# Designing a nanobody against aspartate 1-decarboxylase

The target is aspartate 1-decarboxylase: MLMNMLRSLLKSKIHRATVTGGDVNYIGSITIDKKLMDLVDLWSGEEVLVVDNTNGERLVTYAIEGEENSGVIFMNGAAAHKIKKGDSITIIAFAQSETRIKSKVILVGKDNKFVNFLGE

The starting nanobody, numbered sequentially along its chain, is: EVQLVESGGGLVQAGGSLRLSCVASGIIIEGHLLAWYRQPPGNERDWVATITNRATAEADSVKGRFTVSRDNAKNTLYLQMNSLEPEDTATYYCWDHEYDIWGQGTLVTVSS

A model of the two together, with the target as the first chain:
Amino acid sequence: MLMNMLRSLLKSKIHRATVTGGDVNYIGSITIDKKLMDLVDLWSGEEVLVVDNTNGERLVTYAIEGEENSGVIFMNGAAAHKIKKGDSITIIAFAQSETRIKSKVILVGKDNKFVNFLGE
Amino acid sequence: EVQLVESGGGLVQAGGSLRLSCVASGIIIEGHLLAWYRQPPGNERDWVATITNRATAEADSVKGRFTVSRDNAKNTLYLQMNSLEPEDTATYYCWDHEYDIWGQGTLVTVSS
Repeated sequence: MLMNMLRSLLKSKIHRATVTGGDVNYIGSITIDKKLMDLVDLWSGEEVLVVDNTNGERLVTYAIEGEENSGVIFMNGAAAHKIKKGDSITIIAFAQSETRIKSKVILVGKDNKFVNFLGE
Repeated sequence: EVQLVESGGGLVQAGGSLRLSCVASGIIIEGHLLAWYRQPPGNERDWVATITNRATAEADSVKGRFTVSRDNAKNTLYLQMNSLEPEDTATYYCWDHEYDIWGQGTLVTVSS
């Protein structure tokens, strides 16, 4: 058996989504339109890094499914203190792998609608 | 050799329908993220529709008129195009995300 380095590799990215709301009183997570999650192969409960392009904040949380085709991107719990409605964010998930993987990266536009796949 | 080959394009009157096929050889497309793109004359290649194991999605401009599907047994991706409009005139390409390969395209011309 060859011992290869286990690497944390980009698996899923939703680029430049707009935050649609937040509530500090909810259990910590990020709610994401299910269609977007399906397009990037992101599972409910999967760990995500959220980078706020508007204010430079970044945090780790987990994804939960929002209504399909709603465009929802909602910050639940403590994350809502740092990432606000209207902010532009990038949502990133990694996978552990010994071999290269082909990441799924999407750009979204108005109302968080899918625009196109990006190469990365 | 790995190839994607589109077929089914042609000349059709506005309001008509066409079904495009993309047959893969040298690879198995089951489980892959697959897409249709189109390039109108003199314009950039635009996304049309995508199919994954979990979902399909279509561009707003094809508003329930186009349906993407696949037949894994035939190793083939399809695009059903209904209620065609002159603005749908383009060369249509299939794309396999996993191998990052494109077909050579099939021309669709929609006349008024």

All structures and binding outcomes here are computed predictions, and none comes from an assay.

## The rim of the interface

Problem 1. The binder's T52, in CDR2, only grazes the target's D38 and L39. Compared with the starting design, does T52I improve predicted binding?

Solution. No, predicted binding declines sharply, and the mutation is dropped. The model cannot place the variant on the target with confidence. Isoleucine is bulkier than threonine and lacks its hydroxyl, so crowding or a lost polar group may matter, but such light contacts do not settle the cause.

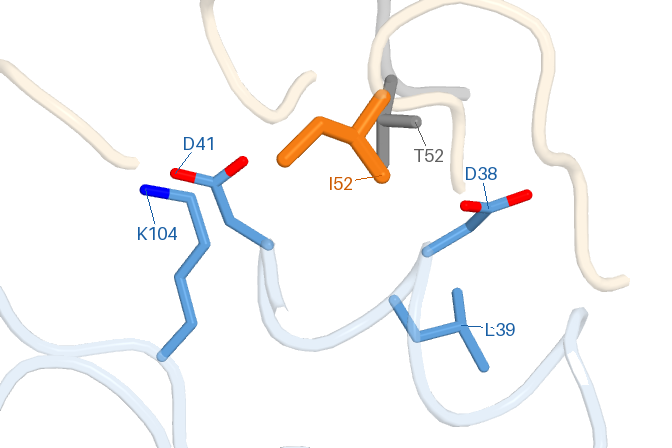
T52I is shown near the target's D38, L39, D41 and K104, with the old side chain gray, the new one orange and target residues blue. Each close-up shows one of several predicted models, with close polar atoms joined by dashes; the text counts only contacts that most of the models share.

Problem 2. The binder's D100, in CDR3, just brushes the target's K102. Would D100Y be worth keeping for binding?

Solution. No, predicted binding falls steeply with it, and no reliable complex emerges. Aspartate may attract the lysine even without close contact, or it may help shape the loop. The original contact alone does not explain so large a loss.

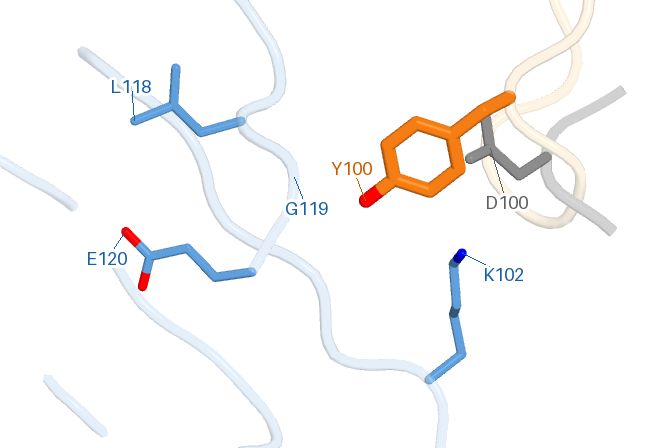
D100Y is shown with the target's K102, L118, G119 and E120.

## CDR1 and CDR3 beside the target's K104

Problem 3. The binder's L33, in CDR1, rests against the target's K104 and F117. Does predicted binding survive L33V intact?

Solution. Yes, it is about the same, so the starting design remains the best design so far. V33 touches the same residues. Elsewhere, the binder's T52 and A55 settle against the target's L39, and the binder's A57 meets the target's F114, without any net benefit. A smaller hydrophobic side chain seems adequate here.

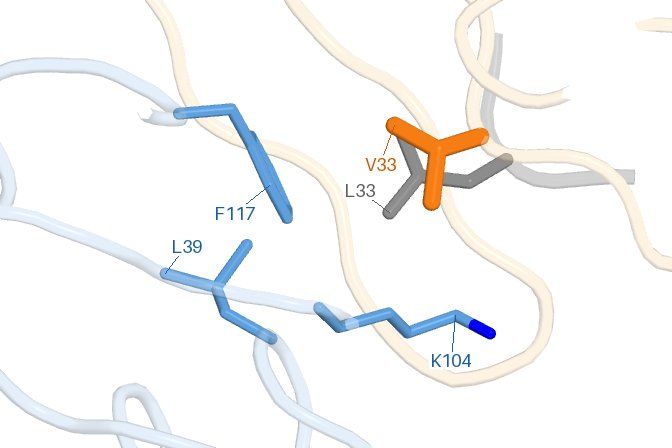
L33V is shown with the target's L39, K104 and F117.

Problem 4. The binder's E98, in CDR3, forms a salt bridge with the target's K104. What is the predicted consequence of E98W for binding?

Solution. Decline. The drop is large, and the variant finds no dependable position on the target. Tryptophan cannot offer the lysine a negative charge, so the lost salt bridge is a likely cause.

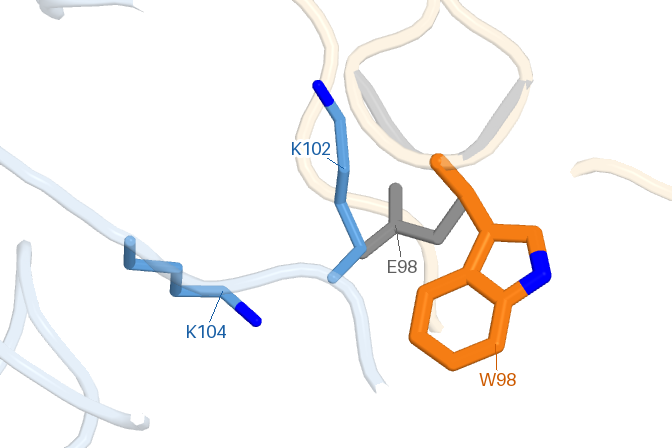
E98W, laid onto the earlier design's pose, is shown with the target's K102 and K104.

Problem 5. Return to the binder's L33, which lies against the target's K104 and F117. Does L33R favor or disfavor predicted binding?

Solution. It strongly disfavors it, leaving no trustworthy model of the complex. Arginine would bring a positive charge close to the target's K104 and into a hydrophobic contact. Repulsion and the cost of burying a charge could both contribute.

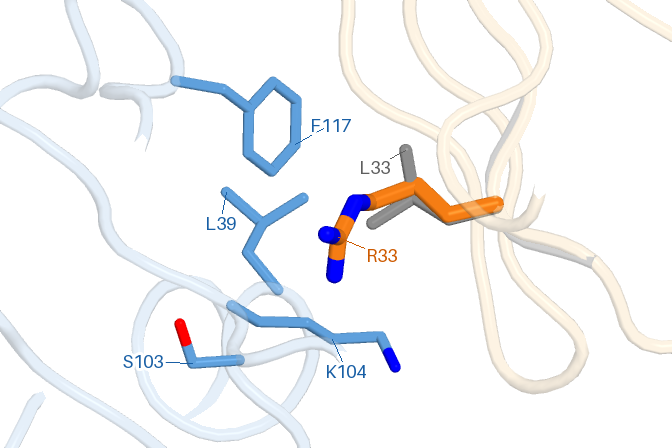
L33R, laid onto the earlier design's pose, is shown with the target's L39, S103, K104 and F117.

## The CDR2 and CDR3 loops

Problem 6. The binder's A55, in CDR2, sits against D38 in a target helix. Compared with the best design so far, does A55L improve predicted binding?

Solution. No, predicted binding is far weaker, and the placement of the binder becomes uncertain. Alanine may suit this spot because it lets the loop approach the helix closely, whereas leucine would press a bulky, oily group against an acidic residue.

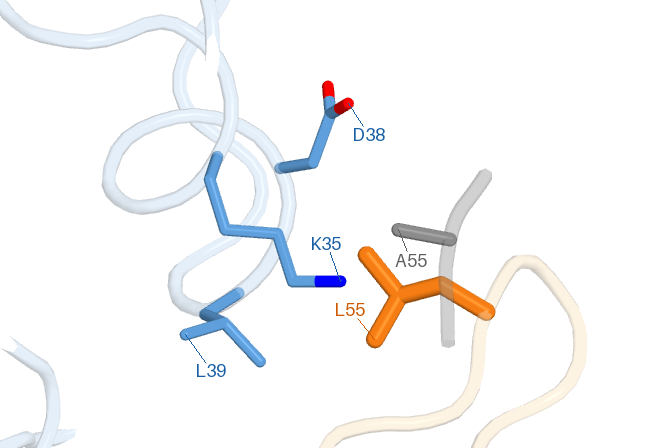
A55L is shown with the target's K35, D38 and L39.

Problem 7. The binder's H97, in CDR3, lies against the target's K102 and K104 and hydrogen-bonds to the backbone of S103 between them. If H97E were adopted, would it be worth keeping?

Solution. No, predicted binding declines greatly, with no convincing complex. Glutamate might seem a natural partner for lysines, but it lacks histidine's flat ring and hydrogen-bond donor. Shape and backbone bonding probably count for more here than opposite charge.

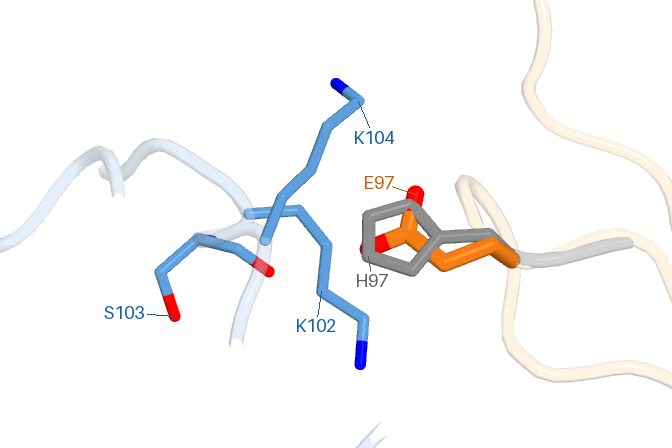
H97E, laid onto the earlier design's pose, is shown with the target's K102, S103 and K104.

Problem 8. The binder's R54, in CDR2, leans on the target's D38, forms salt bridges with D38 and D41, and hydrogen-bonds to the backbone of the target's L42. Does predicted binding survive R54G intact?

Solution. No, it weakens drastically, and the model no longer docks the binder confidently. Glycine removes the whole side chain and makes the loop more flexible. The arginine likely anchors CDR2 to this acidic patch.

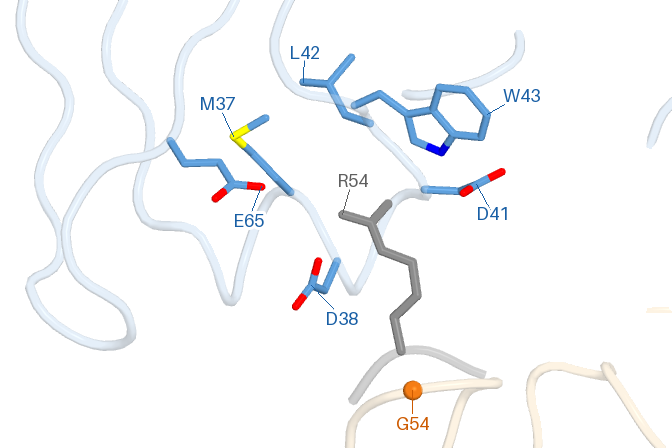
R54G, laid onto the earlier design's pose, is shown with the target's M37, D38, D41, L42, W43 and E65.

Problem 9. Consider again the binder's H97, which touches the target's K102 and K104 and bonds to the S103 backbone. Which word describes the predicted effect of H97G on binding?

Solution. Decline, and a severe one, with no well-defined complex. Neither glutamate nor glycine replaces histidine, which suggests that losing the ring matters, beyond any trouble from an added charge.

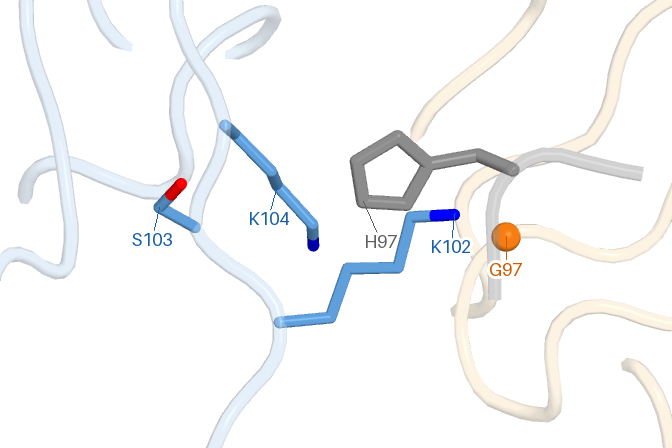
H97G is shown with the target's K102, S103 and K104.

Problem 10. The binder's R54 reaches the target's D38, D41 and L42 backbone. Is R54S predicted to favor or disfavor binding?

Solution. It is predicted to disfavor binding heavily, and the variant has no reliable placement. Serine can form hydrogen bonds and is less flexible than glycine, yet fares poorly too. The position appears to need arginine's reach, its positive charge, or both.

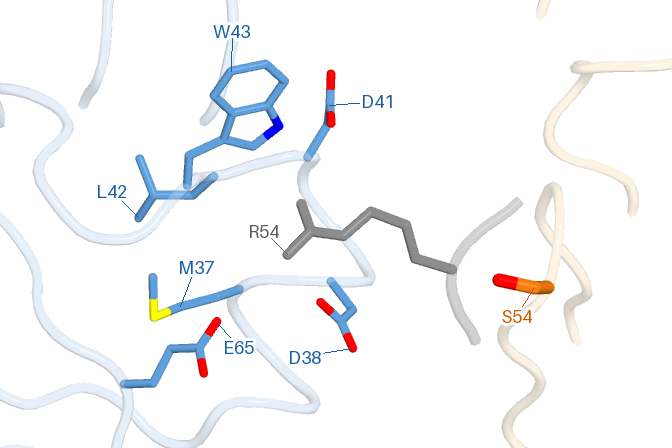
R54S, laid onto the earlier design's pose, is shown with the target's M37, D38, D41, L42, W43 and E65.

## Around the target's K104 and F117

Problem 11. The binder's L33 still contacts the target's K104 and F117. Compared with the best design so far, does L33W improve predicted binding?

Solution. Yes, predicted binding improves, and L33W is carried forward. W33 keeps those contacts, extends to the target's D41 and hydrogen-bonds to the backbone of the target's L39. Tryptophan combines a broad hydrophobic face with a ring NH that can donate a hydrogen bond. It probably helps by spanning the target's helix and strand without adding a charge.

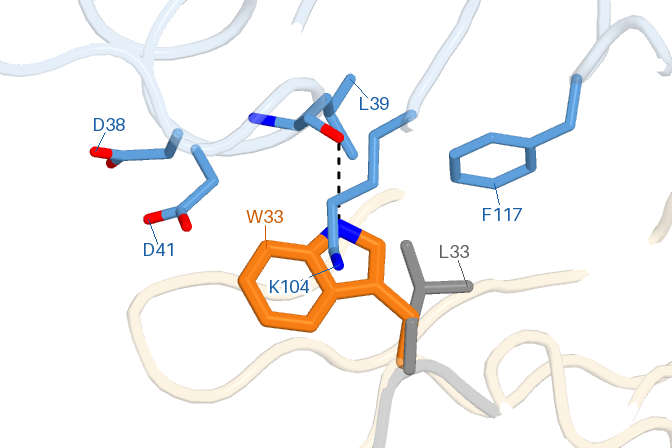
L33W is shown with the target's D38, L39, D41, K104 and F117.

Problem 12. In the design that now carries W33, the binder's E98 is the salt-bridge partner of the target's K104. Would E98L be worth adopting?

Solution. No, predicted binding drops steeply, and the model cannot settle on a complex. Leucine is much closer to glutamate in size than tryptophan is, so the missing charge explains both rounds better than excess bulk does.

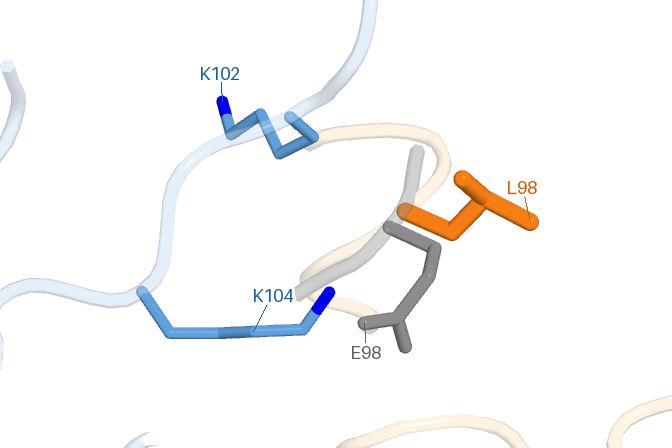
E98L is shown with the target's K102 and K104.

Problem 13. The binder's W95, at the base of CDR3, lies against the target's F117. Does predicted binding come through W95L intact?

Solution. No, it is much weaker, and the binder's position is left in doubt. Leucine remains hydrophobic but offers less surface and no aromatic ring. The tryptophan may be needed to cover F117, to support the loop, or both.

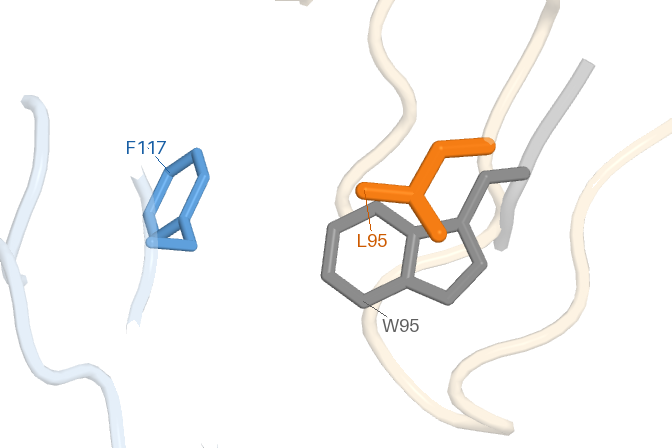
W95L is shown with the target's F117.

## The target's helix and neighboring strand

Problem 14. The binder's T50, in CDR2, also touches the target's F117. What does T50V do to predicted binding?

Solution. Improvement. The best design so far now carries both W33 and V50. V50 still touches F117 and gains no new partner, so the contacts alone do not explain the result. Valine has nearly the shape of threonine, with a methyl in place of the hydroxyl, which plausibly suits a phenylalanine neighbor better.

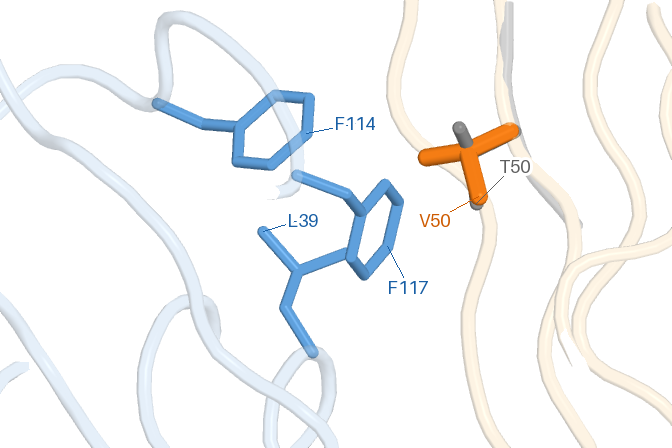
T50V is shown with the target's L39, F114 and F117.

Problem 15. The binder's A57, in CDR2, makes only glancing contact with the target's K35. Does A57L favor or disfavor predicted binding?

Solution. It favors it, and L57 joins W33 and V50 in the best design so far. The leucine nestles against the target's K35, L39 and F114. Elsewhere, the binder's W33 now presses on L39, its V50 reaches F114, and its framework W47 hydrogen-bonds to the backbone of the target's V115. Leucine probably fills a hydrophobic gap between helix and strand, helping its neighbors seat more closely.

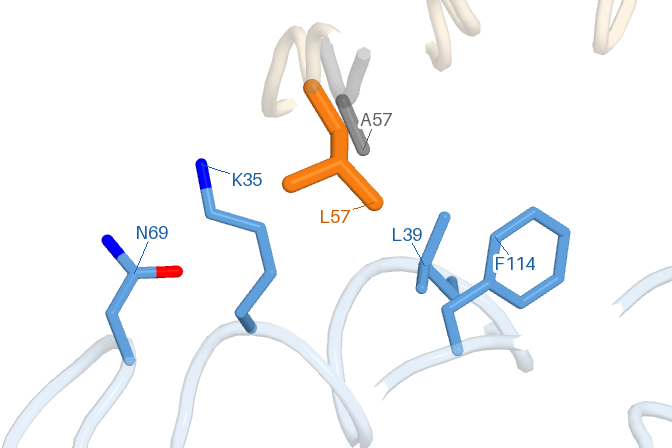
A57L is shown with the target's K35, L39, N69 and F114.

Problem 16. The binder's L57 now contacts the target's K35, L39 and F114. Against the best design so far, does L57D improve predicted binding?

Solution. No, predicted binding declines, and L57 stays. D57 touches the target's K35 and forms a salt bridge with it, and the binder's A55 also meets that lysine. However, position 57 loses L39 and F114, the binder's V50 loses F114, and its W47 loses the bond to the target's V115. An exposed salt bridge apparently cannot repay the lost hydrophobic packing.

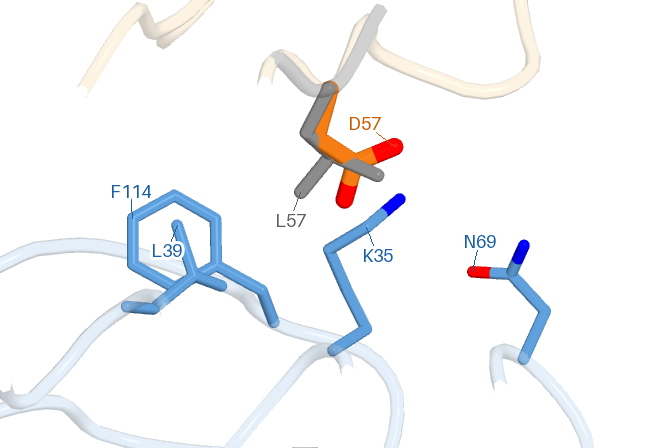
L57D is shown with the target's K35, L39, N69 and F114.

Problem 17. The binder's W33 bonds to the backbone of the target's L39 and lies against L39, D41, K104 and F117. If W33R were adopted, would it be worth keeping?

Solution. No, predicted binding falls sharply, no credible complex is found, and W33 stays. Arginine is also large and can donate hydrogen bonds, so those traits alone seem insufficient. With leucine and valine tolerated and tryptophan preferred, the site appears to want an uncharged, hydrophobic side chain.

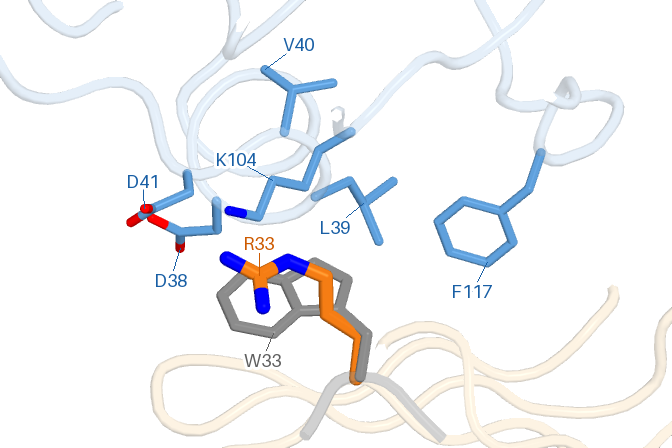
W33R is shown with the target's D38, L39, V40, D41, K104 and F117.

## What the predictions favor

The best design overall carries L33W, T50V and A57L. It is predicted to bind far better than the starting design, with a confidently modelled interface.

Its sequence is: EVQLVESGGGLVQAGGSLRLSCVASGIIIEGHWLAWYRQPPGNERDWVAVITNRATLEADSVKGRFTVSRDNAKNTLYLQMNSLEPEDTATYYCWDHEYDIWGQGTLVTVSS

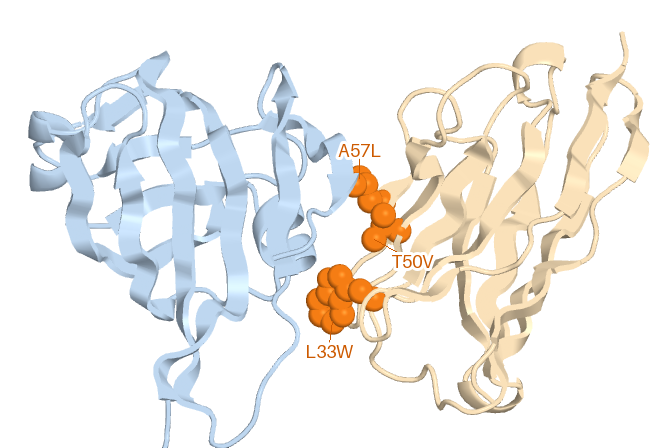
The whole final complex is shown with the target pale blue, the binder pale orange and the side chains that differ from the start as orange spheres.

The predictions favor a binder that covers the target's hydrophobic L39, F114 and F117. On the binder, this calls for tryptophan at 33, a compact nonpolar valine at 50, leucine at 57 and the large aromatic W95.

Around that core, they favor specific polar partners: the binder's R54 for the target's D38 and L42 backbone, H97 for the stretch from K102 to K104, and E98 for K104. In the final model, the binder's framework residues Y37, W47 and D60 also meet the target's N116, F114 and V115, and K113 respectively, and the backbone of the binder's T56 bonds to the target's K35. These binder positions are untested by mutation.

The predictions argue against arginine at binder position 33, shrinking R54 or W95, removing the ring of H97 or the charge of E98, and putting bulkier hydrophobic residues at 52, 55 or 100. A nearby target lysine is not reason enough to add an acid: at binder positions 57 and 97, the predictions favor the side chain that fits the surface.